# Questions at a Greasy Surface Edged with Arginine

How does a small protein hold on to a surface that is mostly greasy but carries charge at its rim? Here the target offers strands lined with leucine, valine, phenylalanine and threonine, a helix showing small alanines, and a loop with two neighbouring arginines. Greasy side chains gain by burying one another away from water, while charged ones need a partner or open water. A binder has to satisfy both demands at once.

The target is the phenylacetic acid degradation protein from Actinomycetes, possibly one domain of it. The binder is a minibinder of 65 residues, built from three helices.

Structures and outcomes alike are computed, not measured: each substitution is judged by how strong the interface looks when a model predicts the complex with and without it. Whether any of these designs really binds is unknown.

Target sequence: MAISDASGSDAARERTYRWQDPATTAAAVPGRSGREFLEAIGDGTLPRPPILDTLGIDVVEVGDGRVVFALTPAEWHYNPIGSVHGGVMATLADTALGCAVHSRLPAGTGYTSLEVKINFTRAVTLASGRLVCEGKVLTLGRRTATSEARILDQQDRLVAHASTTCLVFPV

Starting binder sequence: MRYLSKEQAKRVVKWSAEHAIEAYKEGDRDLAIMVINFMESLMDQHGLDESILTDEILDLIEELR

Here is the predicted structure of the unmutated complex.
């Protein structure tokens, strides 16, 4: 039983989450500007992309060339050696990097990430508290865009930073 | 990018080919390779073969292999 509070000792852990059909949200991309699309996800008008529910990523702010996401570390984010998996951090950063670019694109313009680079600057554990990831566009040209992201822990310490180059194209 | 129609995908492929050639001519070989990889992935997703590509991009792909 129990539970104690421990009870995080040898009892199995369980997590349940739900998601909507990703095709619904994907189908809404062509009809909206990127900012309108992201705002609709943030306010619940469109279903969230399932990756946000899979990892527990929250939409905090959508702006013009700037977005903010958050994630609170949990045991189910852990790698086998006692910290949040780098892939989780990379997914959080990639979301912010791409959405920052998307937030500047008009309806009828698509994008895709060509590369993502992330540097891990501080280990992340449950003690880190709520992580905040800010993505910002650095350059937006005719065919490419670049953006950067910074992840801060609850004490405002930098735990990772990342950059991306995206291809931009009319659809 | 399965939400694109086949015709939209063709246009994006041709746009991407032009970009890869420009990147290569400007000396950015890594960007050219990344754009080509995206282009080829999009072609595969939509069942597009090399018949929609110009000789210029086909030559570049061969050179970069």
């Amino acid at each position: 039983m129990a539970i104690s509070d421990a009870s995080g000792s040898d009892a199995a852990r369980e997590r349940t989450y739900r998601w909507q059909d990703p095709a619904t949200t994907a189908a809404a991309v062509p009809g909206r500007s990127g900012r309108e699309f992201l705002e609709a996800i943030g306010d619940g008008t469109l279903p969230r992309p399932p990756i946000l529910d899979t990892l527990g990523i929250d939409v905090v702010e959508v702006g013009d060339g700037r977005v903010v996401f958050a994630l609170t570390p949990a045991e189910w984010h852990y790698n086998p050696i006692g910290s949040v998996h780098g892939g989780v951090m990379a997914t959080l950063a990639d979301t912010a990097l791409g959405c920052a670019v998307h937030s500047r694109l008009p309806a009828g313009t698509g994008y895709t990430s060509l590369e993502v680079k992330i540097n891990f600057t501080r280990a992340v554990t449950l003690a880190s508290g709520r992580l905040v990831c800010e993505g910002k566009v650095l350059t937006l040209g005719r065919r490419t865009a670049t953006s950067e992201a910074r992840i801060l822990d609850q004490q405002d310490r930098l735990v990772a930073h990342a950059s991306t180059t995206c291809l931009v194209f009319p659809v | 990018m399965r939400y694109l129609s086949k015709e939209q995908a063709k246009r994006v492929v041709k746009w991407s080919a032009e970009h890869a050639i420009e990147a290569y001519k400007e000396g950015d070989r890594d960007l050219a390779i990344m754009v080509i990889n995206f282009m080829e992935s999009l072609m595969d997703q939509h069942g597009l073969d090399e018949s929609i590509l110009t000789d210029e991009i086909l030559d570049l792909i061969e050179e970069l292999r």

The starting design is the first reference. Each variant is compared with the reference of the moment, and replaces it only if its predicted binding is better.

## 1. Which aromatic ring at position 15?

Binder residue 15 sits on helix 1. What follows from W15Y, which trades a large aromatic side chain for a smaller one ending in a hydroxyl?

Prediction: the variant is predicted to improve binding, and becomes the reference. The starting design has no reliably placed complex, so the old contacts of Trp15 cannot be read. In the new model, Tyr15 lies against the target's Arg143, Phe169 and Pro170. A plausible inference is that this spot favors an aromatic ring less bulky than tryptophan's.

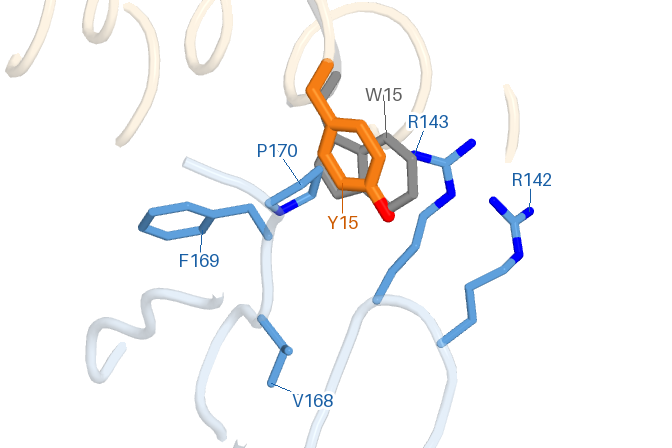
Close-up of W15Y, with the old side chain gray, the new one orange, and target residues Arg142, Arg143, Val168, Phe169 and Pro170 blue. These views use one predicted model apiece and draw its polar contacts as dashes; some don't hold up in repeat predictions, and the text doesn't count them.

## 2. Can greasy residues be reshaped?

Now take three substitutions together: R2Y in the leading loop, and M34L and V35I on helix 2. All three new side chains are largely hydrophobic. Does that suffice?

Prediction: this variant underperforms in silico, and the reference stays. In the reference, Met34 rests on the target's Leu114 and Val35 on its Leu167, while Arg2 has no lasting contact. The variant's complex is not placed with confidence, so its new contacts are unknown. Perhaps the altered shapes at 34 and 35 fit less well, but the three changes cannot be separated.

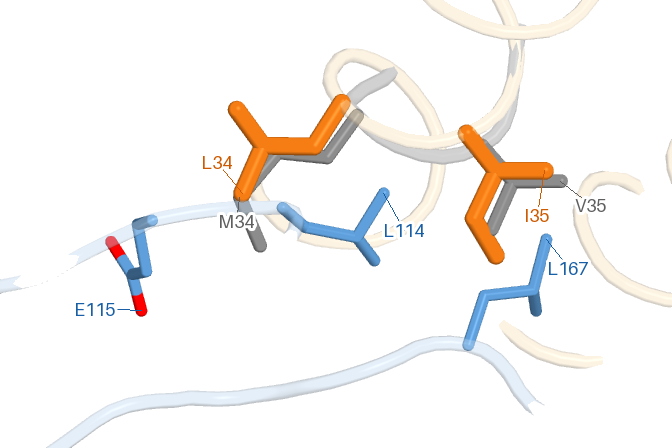
Close-up of M34L and V35I beside target residues Leu114, Glu115 and Leu167.

## 3. Does a bigger side chain reach further?

Gln8, on the binder's helix 1, only grazes the target's Val171. Would Q8W, with a broad aromatic ring, make more of that neighbor?

Prediction: the substitution is predicted to be harmful, and is not kept. The light touch on Val171 belongs to the reference; with Trp8 the model no longer settles on a trustworthy arrangement. This substitution stands alone, so the loss belongs to it. Tryptophan's size is the likeliest culprit, though that remains an inference.

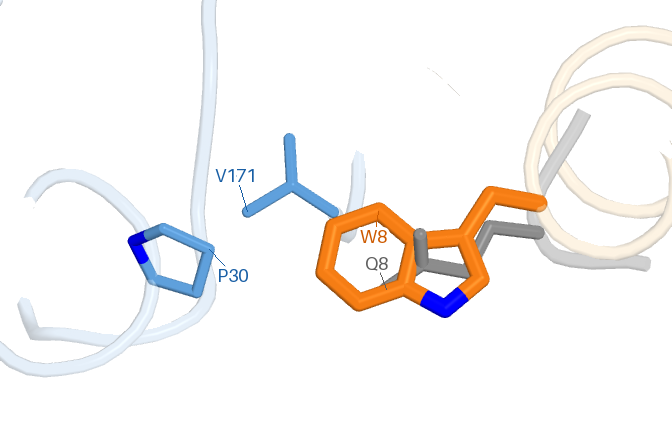
Close-up of Q8W beside target residues Pro30 and Val171.

## 4. What if polarity enters the greasy patch?

Consider Y15Q on helix 1 with M34I and F38K on helix 2. One aromatic ring becomes an amide, another becomes a positive charge, and a flexible greasy chain becomes a branched one.

Prediction: computed binding goes down sharply, and the reference is unchanged. There, Tyr15 covers the target's Arg143, Phe169 and Pro170; Met34 covers Leu114; and Phe38 covers Thr112, Leu167 and Phe169. None of this can be confirmed in the variant, whose pose is uncertain. Losing two aromatic rings from a greasy surface is a reasonable explanation, but the blame cannot be divided.

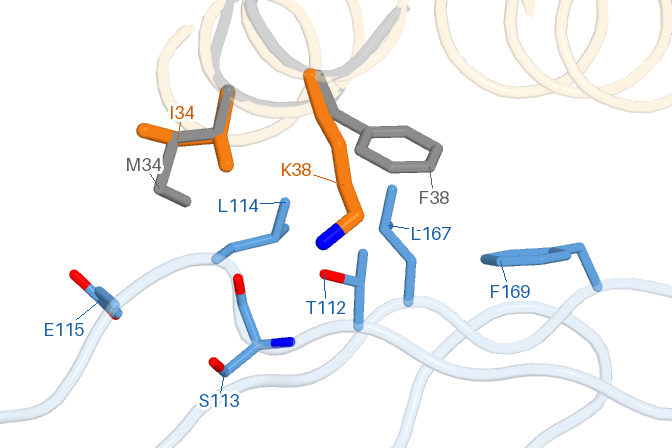
Close-up of F38K and M34I, the variant laid onto the earlier design's pose, with target residues Thr112, Ser113, Leu114, Glu115, Leu167 and Phe169.

## 5. Is the charge enough, or does length matter?

Glu22, on helix 1, forms salt bridges with the target's Arg142 and Arg143. E22D keeps the negative charge on a shorter side chain. With it come M34Y and V35A on helix 2. Does the interface hold?

Prediction: the combination is predicted to be strongly damaging, and the reference remains. It had Met34 against the target's Leu114 and Val35 against Leu167, besides the salt bridges. No dependable pose shows what replaces them. Aspartate's shorter reach and alanine's smaller surface may both contribute, yet no single substitution can be held responsible.

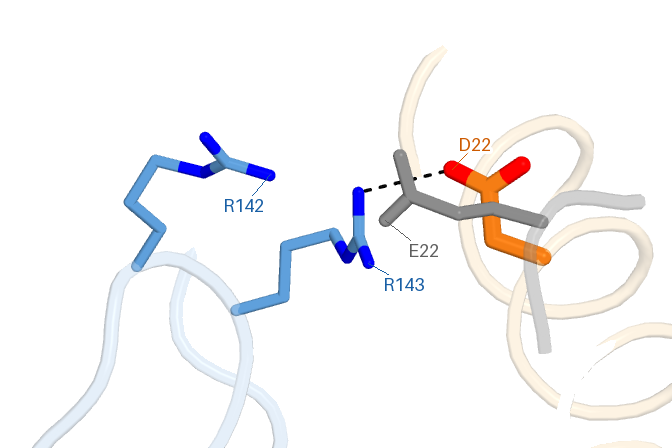
Close-up of E22D beside target residues Arg142 and Arg143.

## 6. Does every position on helix 1 count?

Lys14 has no lasting contact with the target. What does K14L do, swapping a positive charge for a greasy side chain?

Prediction: the substitution is predicted to be harmless, leaving computed binding about where it was, and it is not carried forward. Leu14 makes no lasting target contact either. The simplest inference is that a position away from the interface has little direct influence on it.

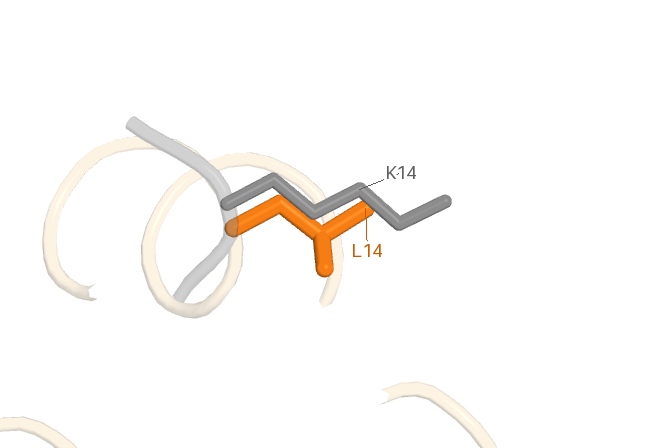
Close-up of K14L, with no target residue close enough to be drawn.

## 7. Can residues without contacts still matter?

Here are two trims to alanine: S16A on helix 1 and I57A on helix 3. Neither original residue has a steady contact with the target. Should the pair pass unnoticed?

Prediction: the pair is predicted to impair binding, so the reference stands. The contacts do not explain this, since none is there to lose, and the variant's own pose is unclear. One possibility is that the smaller Ala57 weakens packing within the binder itself, but the effect of either trim alone is unknown.

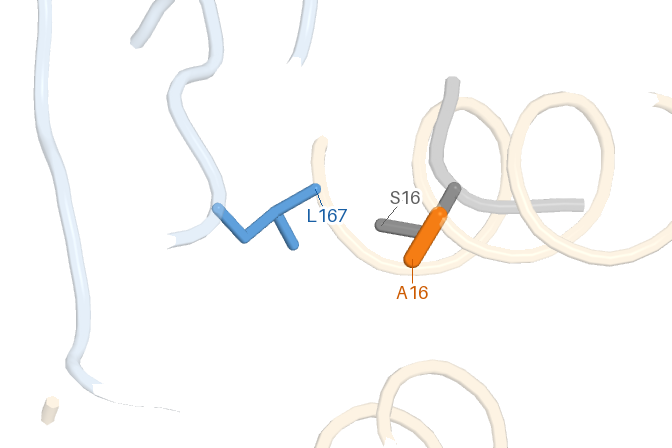
Close-up of S16A beside target residue Leu167.

## 8. Could an aromatic ring replace the acid?

Arginine can pair with an acid, but it can also lie against an aromatic ring. The next variant joins E22W on helix 1 to L31I on helix 2. Is the exchange at 22 a fair one?

Prediction: the pair underperforms in silico and is set aside. The reference has Glu22 in salt bridges with the target's Arg142 and Arg143, and Leu31 just brushing Leu114 and Thr144. The replacement contacts are not reliably modelled. Removing the negative charge opposite two arginines is a likely cost, though L31I may share in it.

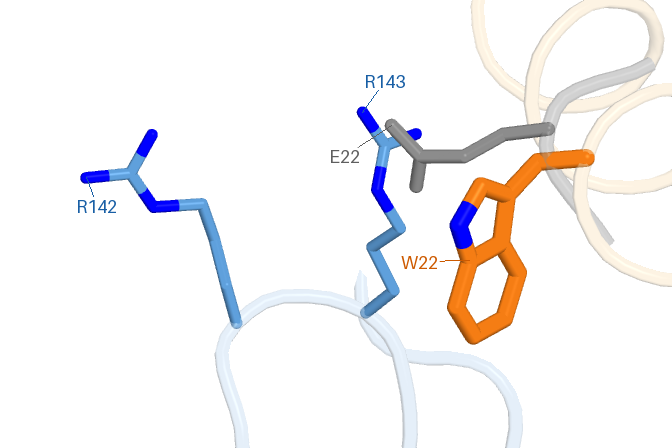
Close-up of E22W beside target residues Arg142 and Arg143.

## 9. What if only the charge goes?

E22Q keeps nearly the size of glutamate but is neutral. It arrives with R11L, also on helix 1, which removes a positive charge. How much is lost?

Prediction: computed binding goes down by a large margin, and the reference holds. In it Glu22 bridges to the target's two arginines, while Arg11 makes only marginal contact with Val171. The variant has no well-determined pose. The missing charge at 22 offers a natural explanation, but R11L was never tested apart from it.

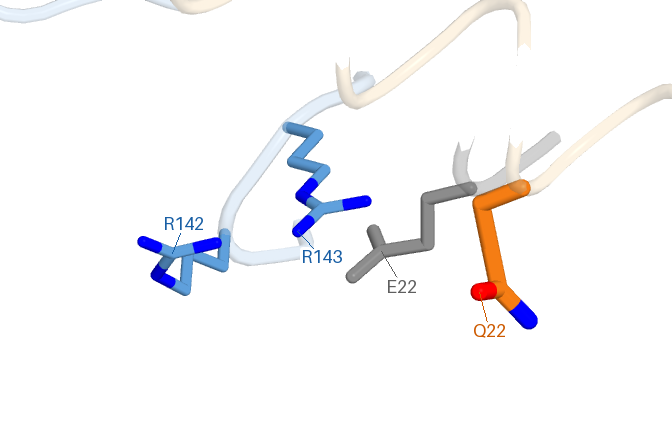
Close-up of E22Q beside target residues Arg142 and Arg143.

## 10. Does R2Y behave differently in new company?

R2Y returns, this time with H19V on helix 1 and Q45E on helix 2. Can a second look at position 2 end differently?

Prediction: the trio outperforms the reference in silico, and all three substitutions are carried forward. Arg2 had no steady contact; Tyr2 now packs against the target's Val29, Gly110 and Tyr111. Val19 keeps His19's contact with Arg143 and adds Leu167. Position 45 touches nothing before or after.

Elsewhere, Tyr15 gains a hydrogen bond to the backbone of the target's Val168, and Met34 adds Glu115. Tyr3 moves from the target's Val29 to its Ala23, while Met1 leaves Phe169 and Val35 leaves Leu167. More greasy contact at 2 and 19 may account for the gain, but the shares are unknown.

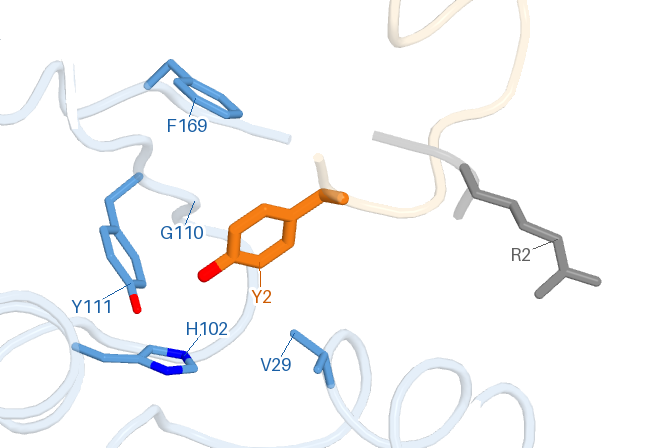
Close-up of R2Y, the old binder laid onto the new pose, with target residues Val29, His102, Gly110, Tyr111 and Phe169.

## 11. Do two new salt bridges beat greasy contacts?

V19E puts an acid near the target's Arg143, and M34K puts a base near its Glu115. On paper, both charges find partners. Is that a bargain?

Prediction: it is predicted to be damaging, and the reference keeps Val19 and Met34. Both salt bridges do form in the model, and Glu19 still touches Leu167. Lys34, however, gives up Met34's contact with Leu114, and Tyr3 leaves the target's Ala23. It may be that the new charges do not repay the cost of taking them out of water, a cost the contacts alone cannot show.

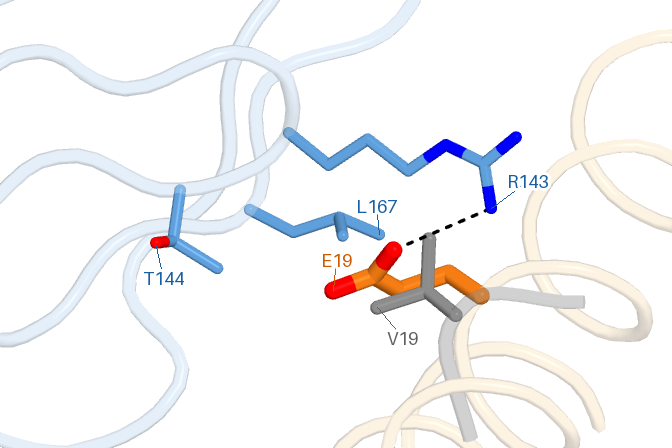
Close-up of V19E beside target residues Arg143, Thr144 and Leu167.

## 12. Is one more greasy contact always welcome?

Ser16 barely meets the target's Leu167. S16L enlarges it, while E18N removes a negative charge from a residue with no steady contact. Both are on helix 1.

Prediction: the pair is predicted to impair binding, and is dropped. Leu16 does pack on Leu167, Val35 joins it there, and Tyr2 reaches Phe169. But Tyr15 loses its hydrogen bond to the backbone of Val168, Val19 loses Leu167, and Met34 loses Glu115. Perhaps the bulk of Leu16 disturbs its neighbors; E18N cannot be excluded as a cause.

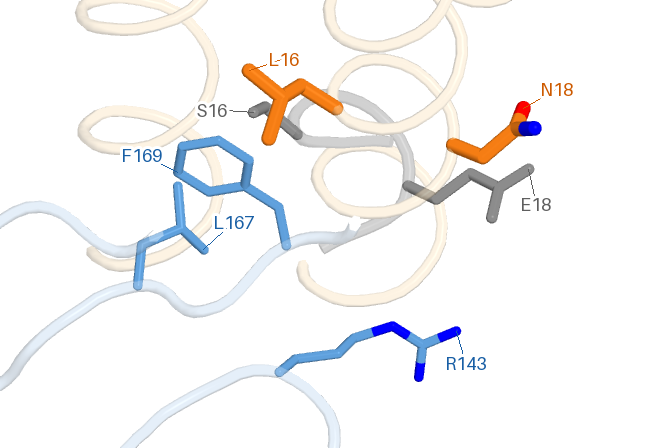
Close-up of S16L and E18N beside target residues Arg143, Leu167 and Phe169.

## 13. Must residue 3 be aromatic?

Y3I in the loop gives up a ring, while M34Y on helix 2 brings one in. Does the exchange balance?

Prediction: no, computed binding goes down and the reference is retained. Tyr3 packs on the target's Ala23 and Ala26; Ile3 hardly meets Ala26. Tyr34 keeps Met34's contacts with Leu114 and Glu115, and Met1 gains Thr112. The smaller surface of Ile3 is a likely reason, but an awkward fit of Tyr34 remains possible.

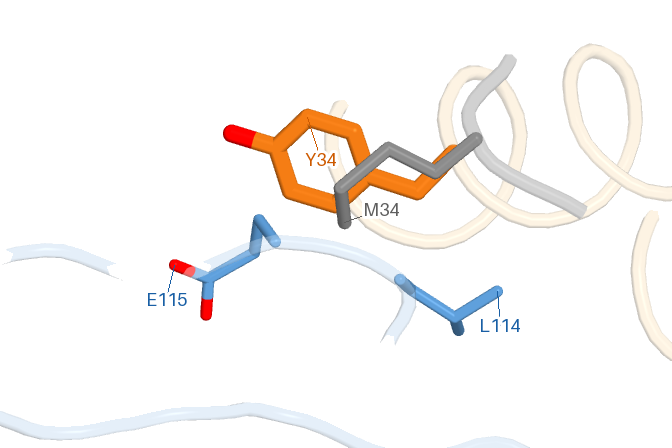
Close-up of M34Y beside target residues Leu114 and Glu115.

## 14. Will any greasy side chain do at 38?

F38L, on helix 2, stays hydrophobic but loses its ring. E18Q, on helix 1, loses a negative charge. Is grease alone enough?

Prediction: the pair is predicted to be severely harmful, and the reference is untouched. There Phe38 spans the target's Thr112, Leu167 and Phe169, whereas Glu18 has no steady contact. The variant's placement is too uncertain to read. Leucine's smaller, non-aromatic side chain probably covers less of that patch, though E18Q is not ruled out.

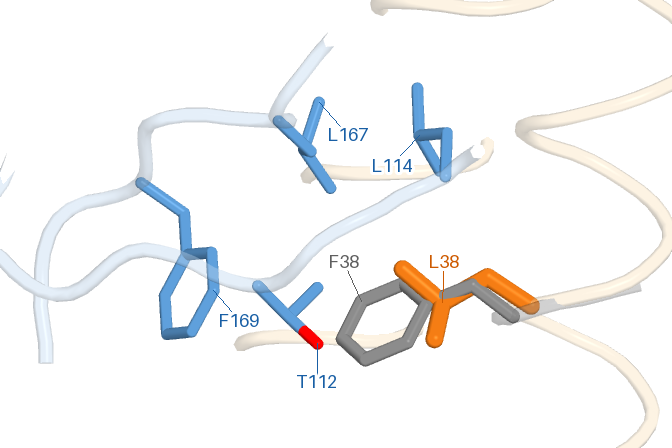
Close-up of F38L beside target residues Thr112, Leu114, Leu167 and Phe169.

## 15. Can small changes at the edge register?

M1S makes the first residue small and polar, and E18D shortens an acid on helix 1 while keeping its charge. Neither original residue has a steady target contact.

Prediction: the pair is predicted to be advantageous, and becomes the reference. Ser1 still makes no steady contact, and Asp18 only skims the target's Arg143. Opposite charges may help a little there, but so faint a contact hardly explains the result, and M1S may contribute.

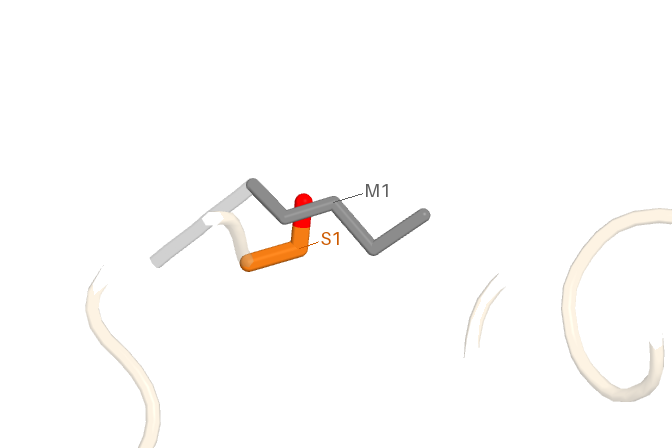
Close-up of M1S, with no target residue close enough to be drawn.

## 16. Is there room for a ring at position 23?

The binder's own Ala23, on helix 1, has no steady target contact. A23F gives it a large aromatic side chain, and K10R, on the same helix, swaps one positive residue for another. Does the ring find a place?

Prediction: the variant outperforms the reference in silico, and both substitutions are kept. Phe23 packs on the target's Arg143 and Thr144, while position 10 still makes no steady contact. Glu26 gains a salt bridge with Arg143, and Val35 regains Leu167. In exchange, Val19 loses Leu167 and Leu31 loses Thr144. The added aromatic surface is the likeliest source of the gain, with K10R untested alone.

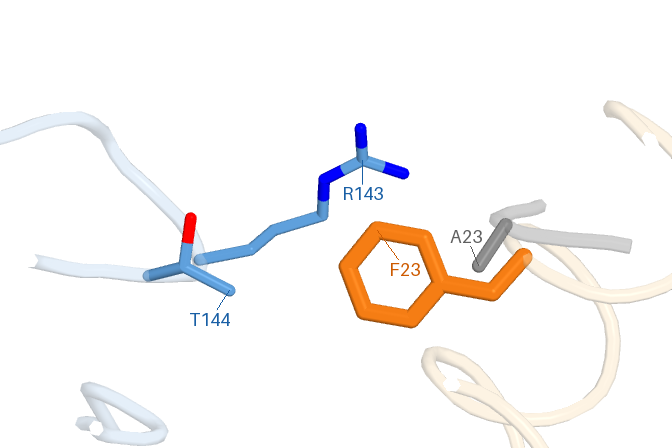
Close-up of A23F beside target residues Arg143 and Thr144.

## What this target wants from a binder

The last variant is the overall best, and its predicted binding is far better than the starting design's.

Final binder sequence: SYYLSKEQARRVVKYSADVAIEFYKEGDRDLAIMVINFMESLMDEHGLDESILTDEILDLIEELR

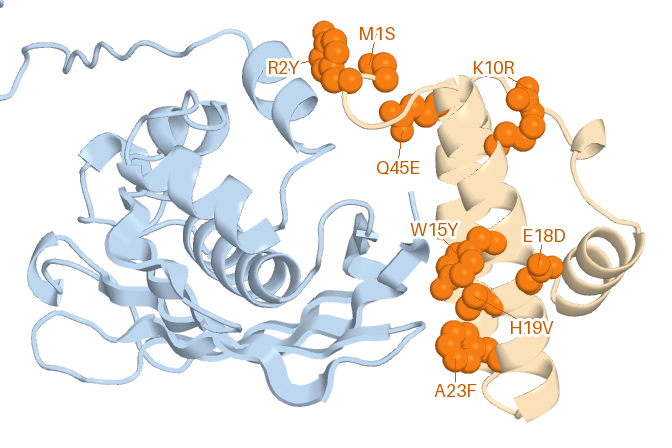
The whole final complex, with the target pale blue, the binder pale orange, and the side chains that differ from the start shown as orange spheres.

The predictions favor a greasy, partly aromatic face with acids at its arginine edge. At the center, Phe38 covers the target's Thr112, Leu167 and Phe169; both variants that replace it fare far worse, though each carries other changes. Tyr15 suits Phe169 and Pro170 and bonds to the backbone of Val168, and it is favored over tryptophan in a direct comparison. Met34 and Val35 serve Leu114 and Leu167, and no variant that alters either one is favored, always with partners in play.

In the loop, Tyr2 and Tyr3 cover the target's Ala23, Ala26 and Val29. Near Arg143, the final model places Glu22 and Glu26 in salt bridges, with Phe23 and Val19 packed alongside. Aspartate, glutamine and tryptophan at 22 all appear in losing combinations, so a glutamate there looks worth keeping.

What should be avoided? The predictions speak clearly against tryptophan at position 8, and less certainly against charge at 19, 34 or 38 and against resizing Ser16. Position 14 appears free to vary. The broader lesson is that a new contact, even a salt bridge, is predicted to help only when the rest of the interface can keep its fit.